Substitutions in a nanobody against an ArsR-family transcriptional regulator

Target, a bacterial ArsR-family transcriptional regulator (possibly one domain of it): MDEVFKALADPSRRKLLDLLHENSGQTLASLCTHLDMTRQAVTKHLNLLENANLIATVWHGREKLHYLNPVPIHEIYERWISKYERHRLQALSDLKKHLETPSPEPHGKHEARQQSSASHPSGEPVEHPH
Starting nanobody: QVQLQESGGGLVQAGGSLRLSCAASGNIFRFNIMGWYRQAPGKEREFVASIIGGAGTIYADSVKGRFTISRDNAKNTVYLQMNSLKPEDTAVYYCAVGGNGVNIYGGNPDYWGQGTQVTVSS

A model of the two together, with the target as the first chain:
């Protein structure tokens, strides 16, 4: 996890990932045409991305092709961003339920609050035993 | 240890279609490259198609436009949809997985399935 954040913390590495998203299966030479950097610098960035599992590589004949691997980014989304969106969606669901309640009296507010507060957080991240 | 099991092979007439499946089990989390190879009688095993990083695809020239590789991450299964089949497609089809830096033309994936026979009659 820490390697992924460190790899993403550089604008050039983020640009490399964007280039691979737009056009997958690129060579080092192709990627270099889009960057104001030396071939050696681009290679170091690609190695850091590969070590963080953010890109996948294959040899196709004599050419090494680079592909975006979105899995570590998706894991970040599932661990934190998804939890934040769940709370937002729950708040919207509670509001919708309140607005659809026909009673002019405030009794329905307690039921809506009860539903939103009754959940034990079952969305704690599952730790991978490795 | 990784286990790969192919299914969906069989006999089909030229112009027909088949869908191959490869179910993967075991410790495959580090394998970013999954693909299909085939071996016809008396010939060397050759590359067919690969899916890389869960999104990128590579096809052999002989199958481009006719075959489509895809992956179901929830089932950890790779599929090969084979359309417009020709007698030249007759072979044993193997599922394979590999890590970064594998040479797809060299046929050096880390693990192989048992193979499934595809026979295309004229």

ArsR-family proteins are typically DNA-binding repressors. Every structure and every binding effect described here is computed; nothing has been measured. Residues are numbered sequentially along each chain, not by an antibody scheme.

The site centers on target strand residues Ile55 to His60, with Tyr67 on a neighboring strand and Glu50 and Asn53 close by. In the starting model, the nanobody's third loop runs along the first strand: Gly101 pairs backbone to backbone with target Thr57, and Val102 and Ile104 do the same with target Trp59. Binder Ile33 and Ile52 cover target Val58, and binder Asn32 hydrogen-bonds to target Asn53. Each design below is compared with the parent, the best design so far.

The first design has serine in place of Arg30, in the first loop. In the parent, this arginine makes no steady contact with the target. The substitution is predicted to be tolerated, with no real change, and the parent stays. Serine makes no steady contact either, which fits the neutral result.

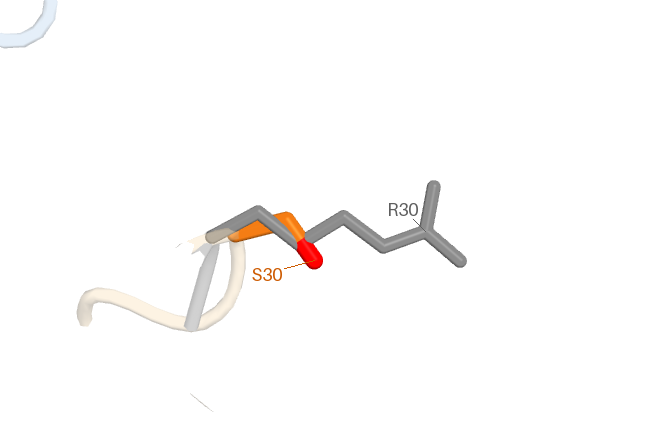
Arg30 to serine, with the old binder laid onto the new pose; no target residue is close enough to be drawn. Throughout, dashed lines are the polar contacts of just the one model drawn; the text counts only contacts that most of the models share.

Next comes glutamate in place of Asn32. The asparagine hydrogen-bonds to target Asn53 and rests against target Ala56. The substitution is predicted to be severely damaging, so the parent is kept. The model finds no dependable placement for this variant, so its contacts cannot be read. A likely reason is that glutamate brings a negative charge to a spot occupied by a neutral amide.

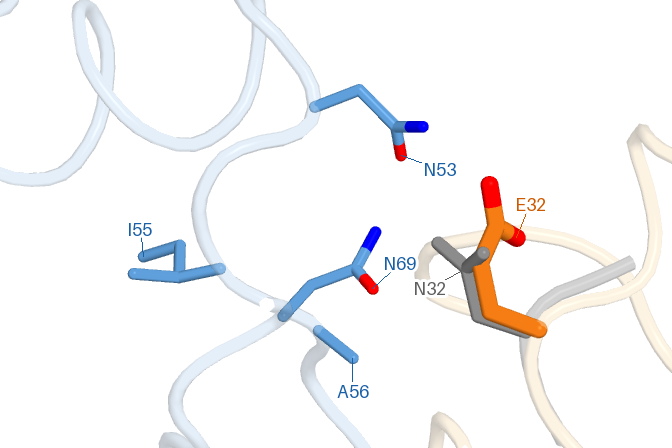
Asn32 to glutamate, with the variant laid onto the earlier design's pose, near target Asn53, Ile55, Ala56 and Asn69.

In the second loop, the next design puts tyrosine in place of Ile52, which sits against target Val58 and Tyr67. The calculation strongly disfavors it, and the parent is unchanged. Again the binding pose is unreliable. Tyrosine is longer and bulkier than isoleucine, and probably does not fit the space isoleucine fills.

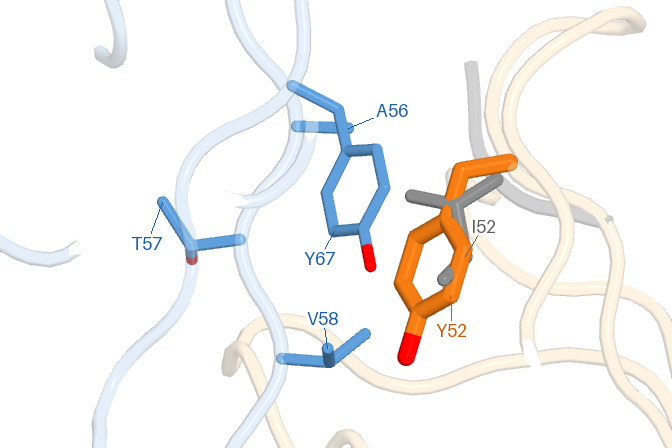
Ile52 to tyrosine, with the variant laid onto the earlier design's pose, near target Ala56, Thr57, Val58 and Tyr67.

Leucine in place of Ile58 is a gentler substitution, also in the second loop. The isoleucine only grazes target Val58, His60 and Tyr67. The modelled interaction is essentially unchanged, and the parent stands. Leucine still brushes Val58 and Tyr67 but not His60. The two side chains are equal in size and similarly greasy, so a neutral result is reasonable.

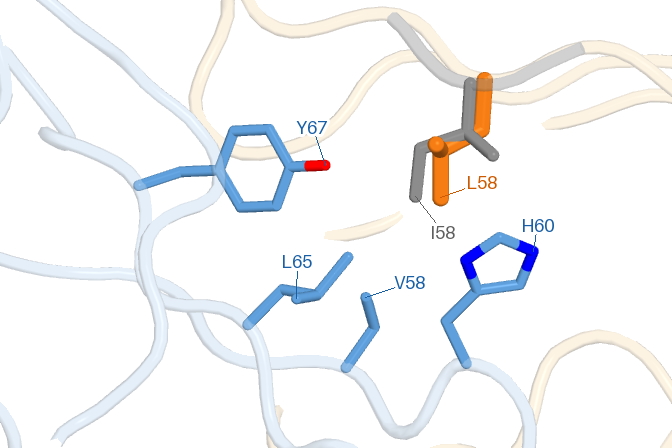
Ile58 to leucine, near target Val58, His60, Leu65 and Tyr67.

The following design has alanine in place of Val102, in the third loop, whose listed contact is the backbone pairing with target Trp59. The substitution is computed to be neutral, and the parent remains. The pairing survives, as expected if the backbone matters here more than the side chain.

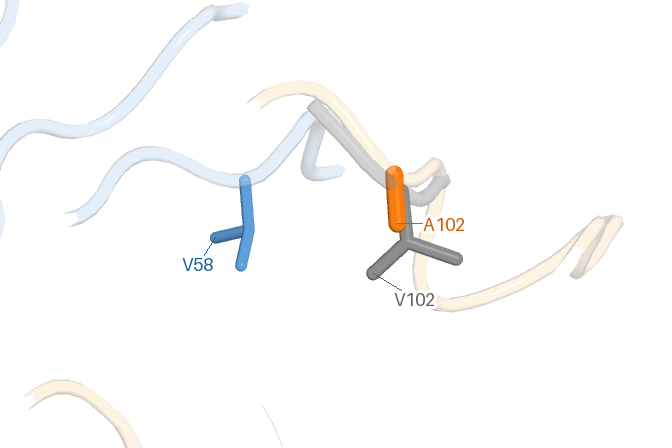
Val102 to alanine, near target Val58.

Phenylalanine in place of Thr57 tests a large aromatic group where the parent's second loop has no steady contact. It is predicted to be tolerated, without gain, so the parent carries on. The new ring makes only a marginal approach to target Tyr67, too little, it seems, to matter.

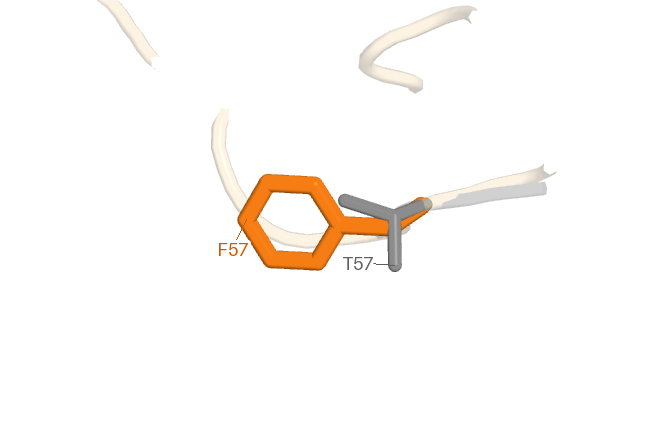
Thr57 to phenylalanine; no target residue is close enough to be drawn.

Back in the third loop, the next design has proline in place of Asn103, which lies against target Trp59. This is predicted to bind far worse, and the parent is retained. No trustworthy pose emerges. Proline is rigid and lacks a backbone N-H, so it may disturb the loop between Val102 and Ile104, which both pair with the target strand.

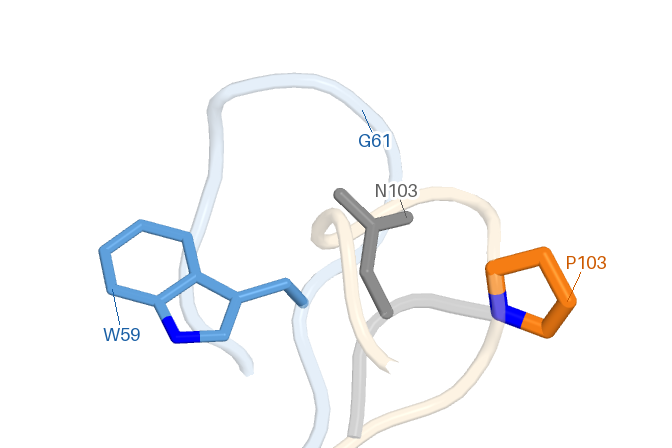
Asn103 to proline, with the variant laid onto the earlier design's pose, near target Trp59 and Gly61.

Position 52 returns with methionine in place of Ile52, the residue resting on target Val58 and Tyr67. The substitution is computed to be highly unfavorable, and the parent does not change. The pose is uncertain here too. Methionine is greasy, so hydrophobicity alone does not seem to be enough; like tyrosine, it is longer than isoleucine, and compact shape may be what counts.

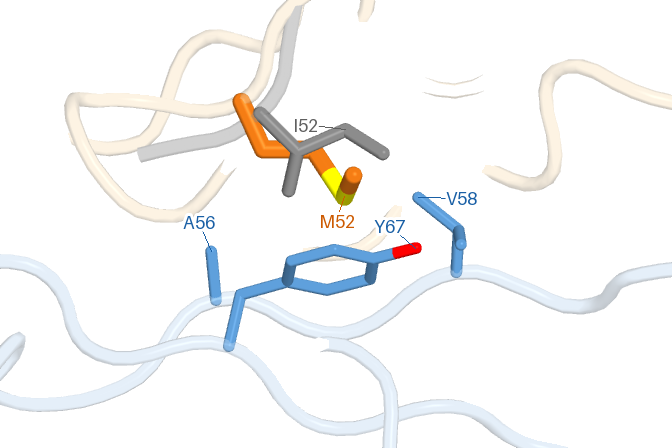
Ile52 to methionine, with the variant laid onto the earlier design's pose, near target Ala56, Val58 and Tyr67.

Now phenylalanine takes the place of Gly101, whose backbone hydrogen-bonds to both the backbone and the side chain of target Thr57. The design is predicted to bind much worse, leaving the parent in place. The model cannot position it reliably. A bulky ring probably has no room where the binder's backbone lies so close to the target.

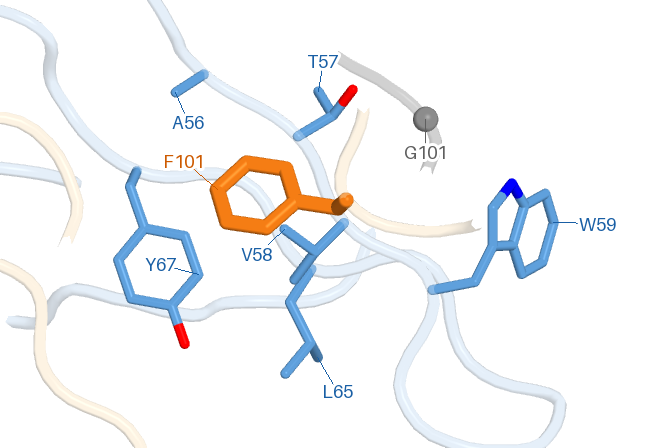
Gly101 to phenylalanine, with the variant laid onto the earlier design's pose, near target Ala56, Thr57, Val58, Trp59, Leu65 and Tyr67.

One position earlier, leucine is tried in place of Asn100. The asparagine touches target Glu50 and Ala56, and its side chain hydrogen-bonds to the backbone of target Thr57. The calculation disfavors the substitution heavily, and the parent holds. The pose is not dependable. Leucine is similar in size but cannot hydrogen-bond through its side chain, a likely cause of the loss.

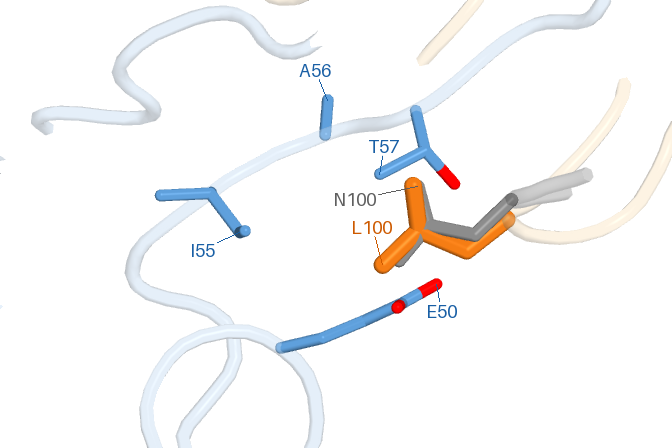
Asn100 to leucine, with the variant laid onto the earlier design's pose, near target Glu50, Ile55, Ala56 and Thr57.

The next substitution is alanine in place of Gly56, a second-loop residue with only faint contact to target Ser24 and Tyr67. The predicted binding stays level, and so does the parent. Alanine does settle against Tyr67, but one added methyl group is a small surface and apparently brings no advantage.

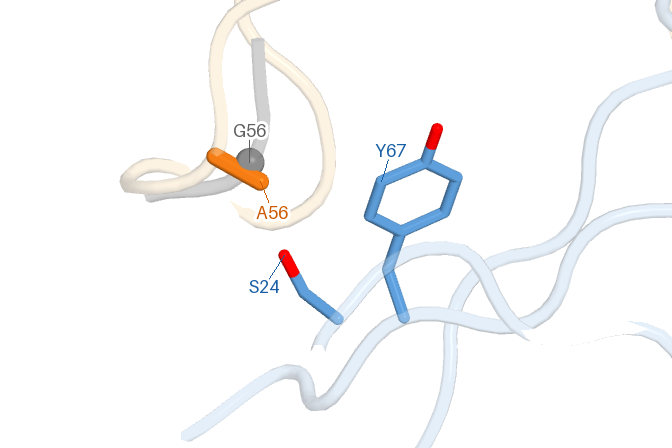
Gly56 to alanine, near target Ser24 and Tyr67.

Serine in place of Gly106 follows, late in the third loop, where the glycine has no steady target contact. This substitution is predicted to be advantageous, and the design becomes the new parent. Serine makes no steady contact either, so the contacts do not explain the gain.

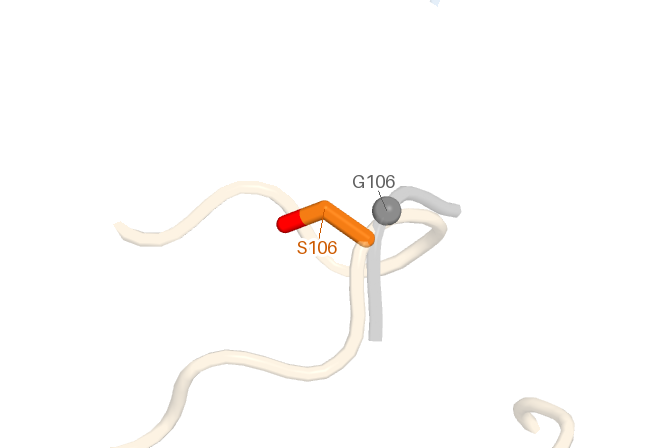
Gly106 to serine; no target residue is close enough to be drawn.

With Ser106 in place, the next design has aspartate in place of Tyr105. The tyrosine hydrogen-bonds to target His60 and lies against it. The modelled interaction gets much stronger, and this design is the parent from here on. Aspartate keeps both contacts with His60, and its side chain adds a hydrogen bond to the backbone of target Gly61. A small, negatively charged acid may suit this polar corner better than a large ring.

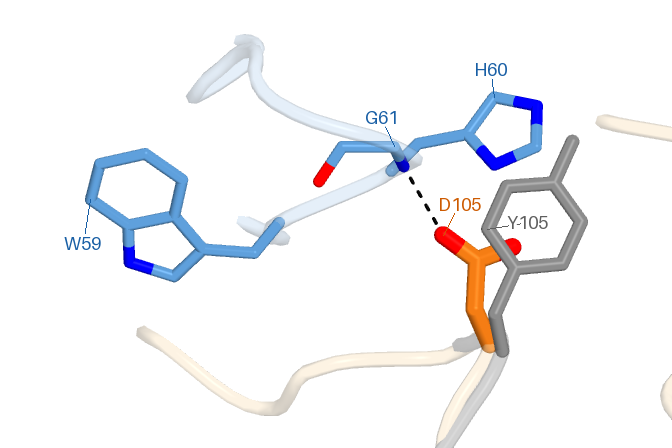
Tyr105 to aspartate, near target Trp59, His60 and Gly61.

Tyrosine in place of Phe29 comes next, in the first loop. The phenylalanine rests on target Asn53, and its backbone hydrogen-bonds to that residue. The substitution is favored by the calculation, and its design takes over as parent. Tyrosine keeps both contacts and also reaches target Val71 and Glu75. Its ring with a polar hydroxyl may suit this mixed surface.

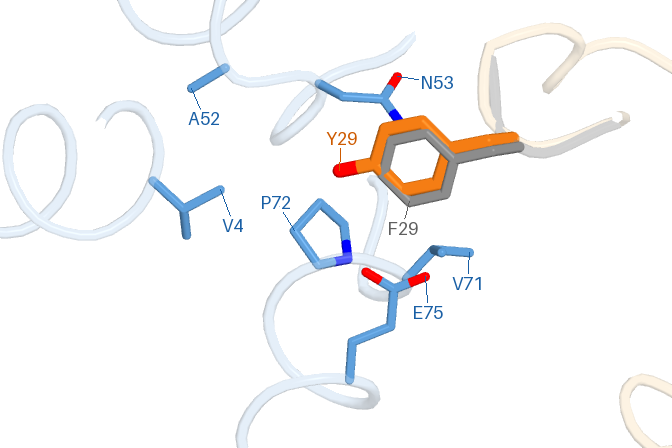
Phe29 to tyrosine, near target Val4, Ala52, Asn53, Val71, Pro72 and Glu75.

The last design has histidine in place of Gly101, the residue whose backbone bonds twice to target Thr57. It is predicted to be severely damaging, and the parent stays. Both bonds disappear, leaving slight contact with target Glu50 and Thr57. Elsewhere, Tyr29 loses its contacts with target Asn53, and Arg30 loses a salt bridge to target Glu3 that the parent had. As with phenylalanine, any sizable side chain here probably crowds the backbone pairing.

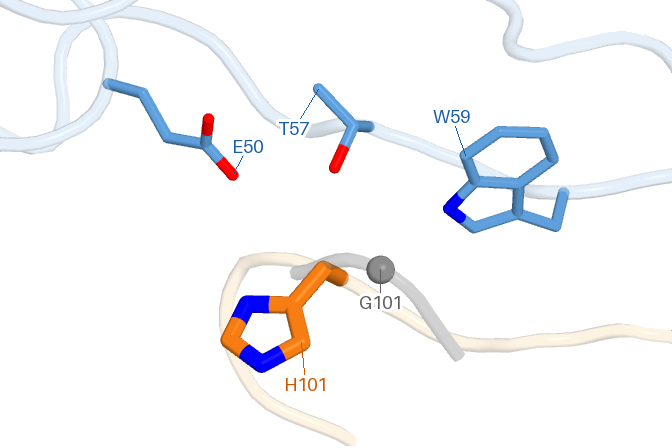
Gly101 to histidine, near target Glu50, Thr57 and Trp59.

The best design overall therefore carries Tyr29, Asp105 and Ser106, and is predicted to bind much better than the starting nanobody.

Final nanobody: QVQLQESGGGLVQAGGSLRLSCAASGNIYRFNIMGWYRQAPGKEREFVASIIGGAGTIYADSVKGRFTISRDNAKNTVYLQMNSLKPEDTAVYYCAVGGNGVNIDSGNPDYWGQGTQVTVSS

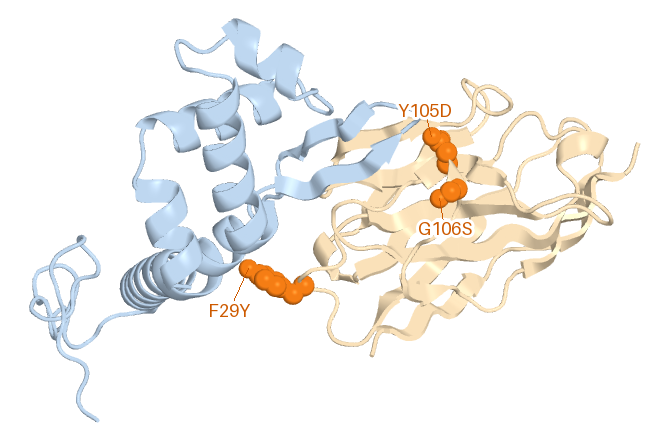
The whole final complex, target pale blue and binder pale orange, with the side chains that differ from the start as orange spheres.

What this target wants, as far as the predictions go, is a third loop that pairs cleanly with its strand. They favor glycine at position 101, since both larger side chains tried there fail, and asparagine at 100, where a side chain that can hydrogen-bond seems to be needed. Proline at 103 is best avoided. Position 102 tolerates trimming to alanine. At 105, a short acid facing target His60 and Gly61 is favored over tyrosine, though it was tested only with Ser106 present; serine at 106 helps for reasons the contacts leave open.

In the other loops, the predictions favor a compact, greasy isoleucine at 52 against target Val58 and Tyr67, and a neutral asparagine at 32 near target Asn53 rather than an acid. Tyrosine at 29 is preferred to phenylalanine beside target Asn53, Val71 and Glu75. Positions 56, 57 and 58 accept the changes tried without benefit. Arg30 looked replaceable in the starting design, but in the final model it forms a salt bridge with target Glu3, and its replacement was not retested there, so keeping it is the cautious choice.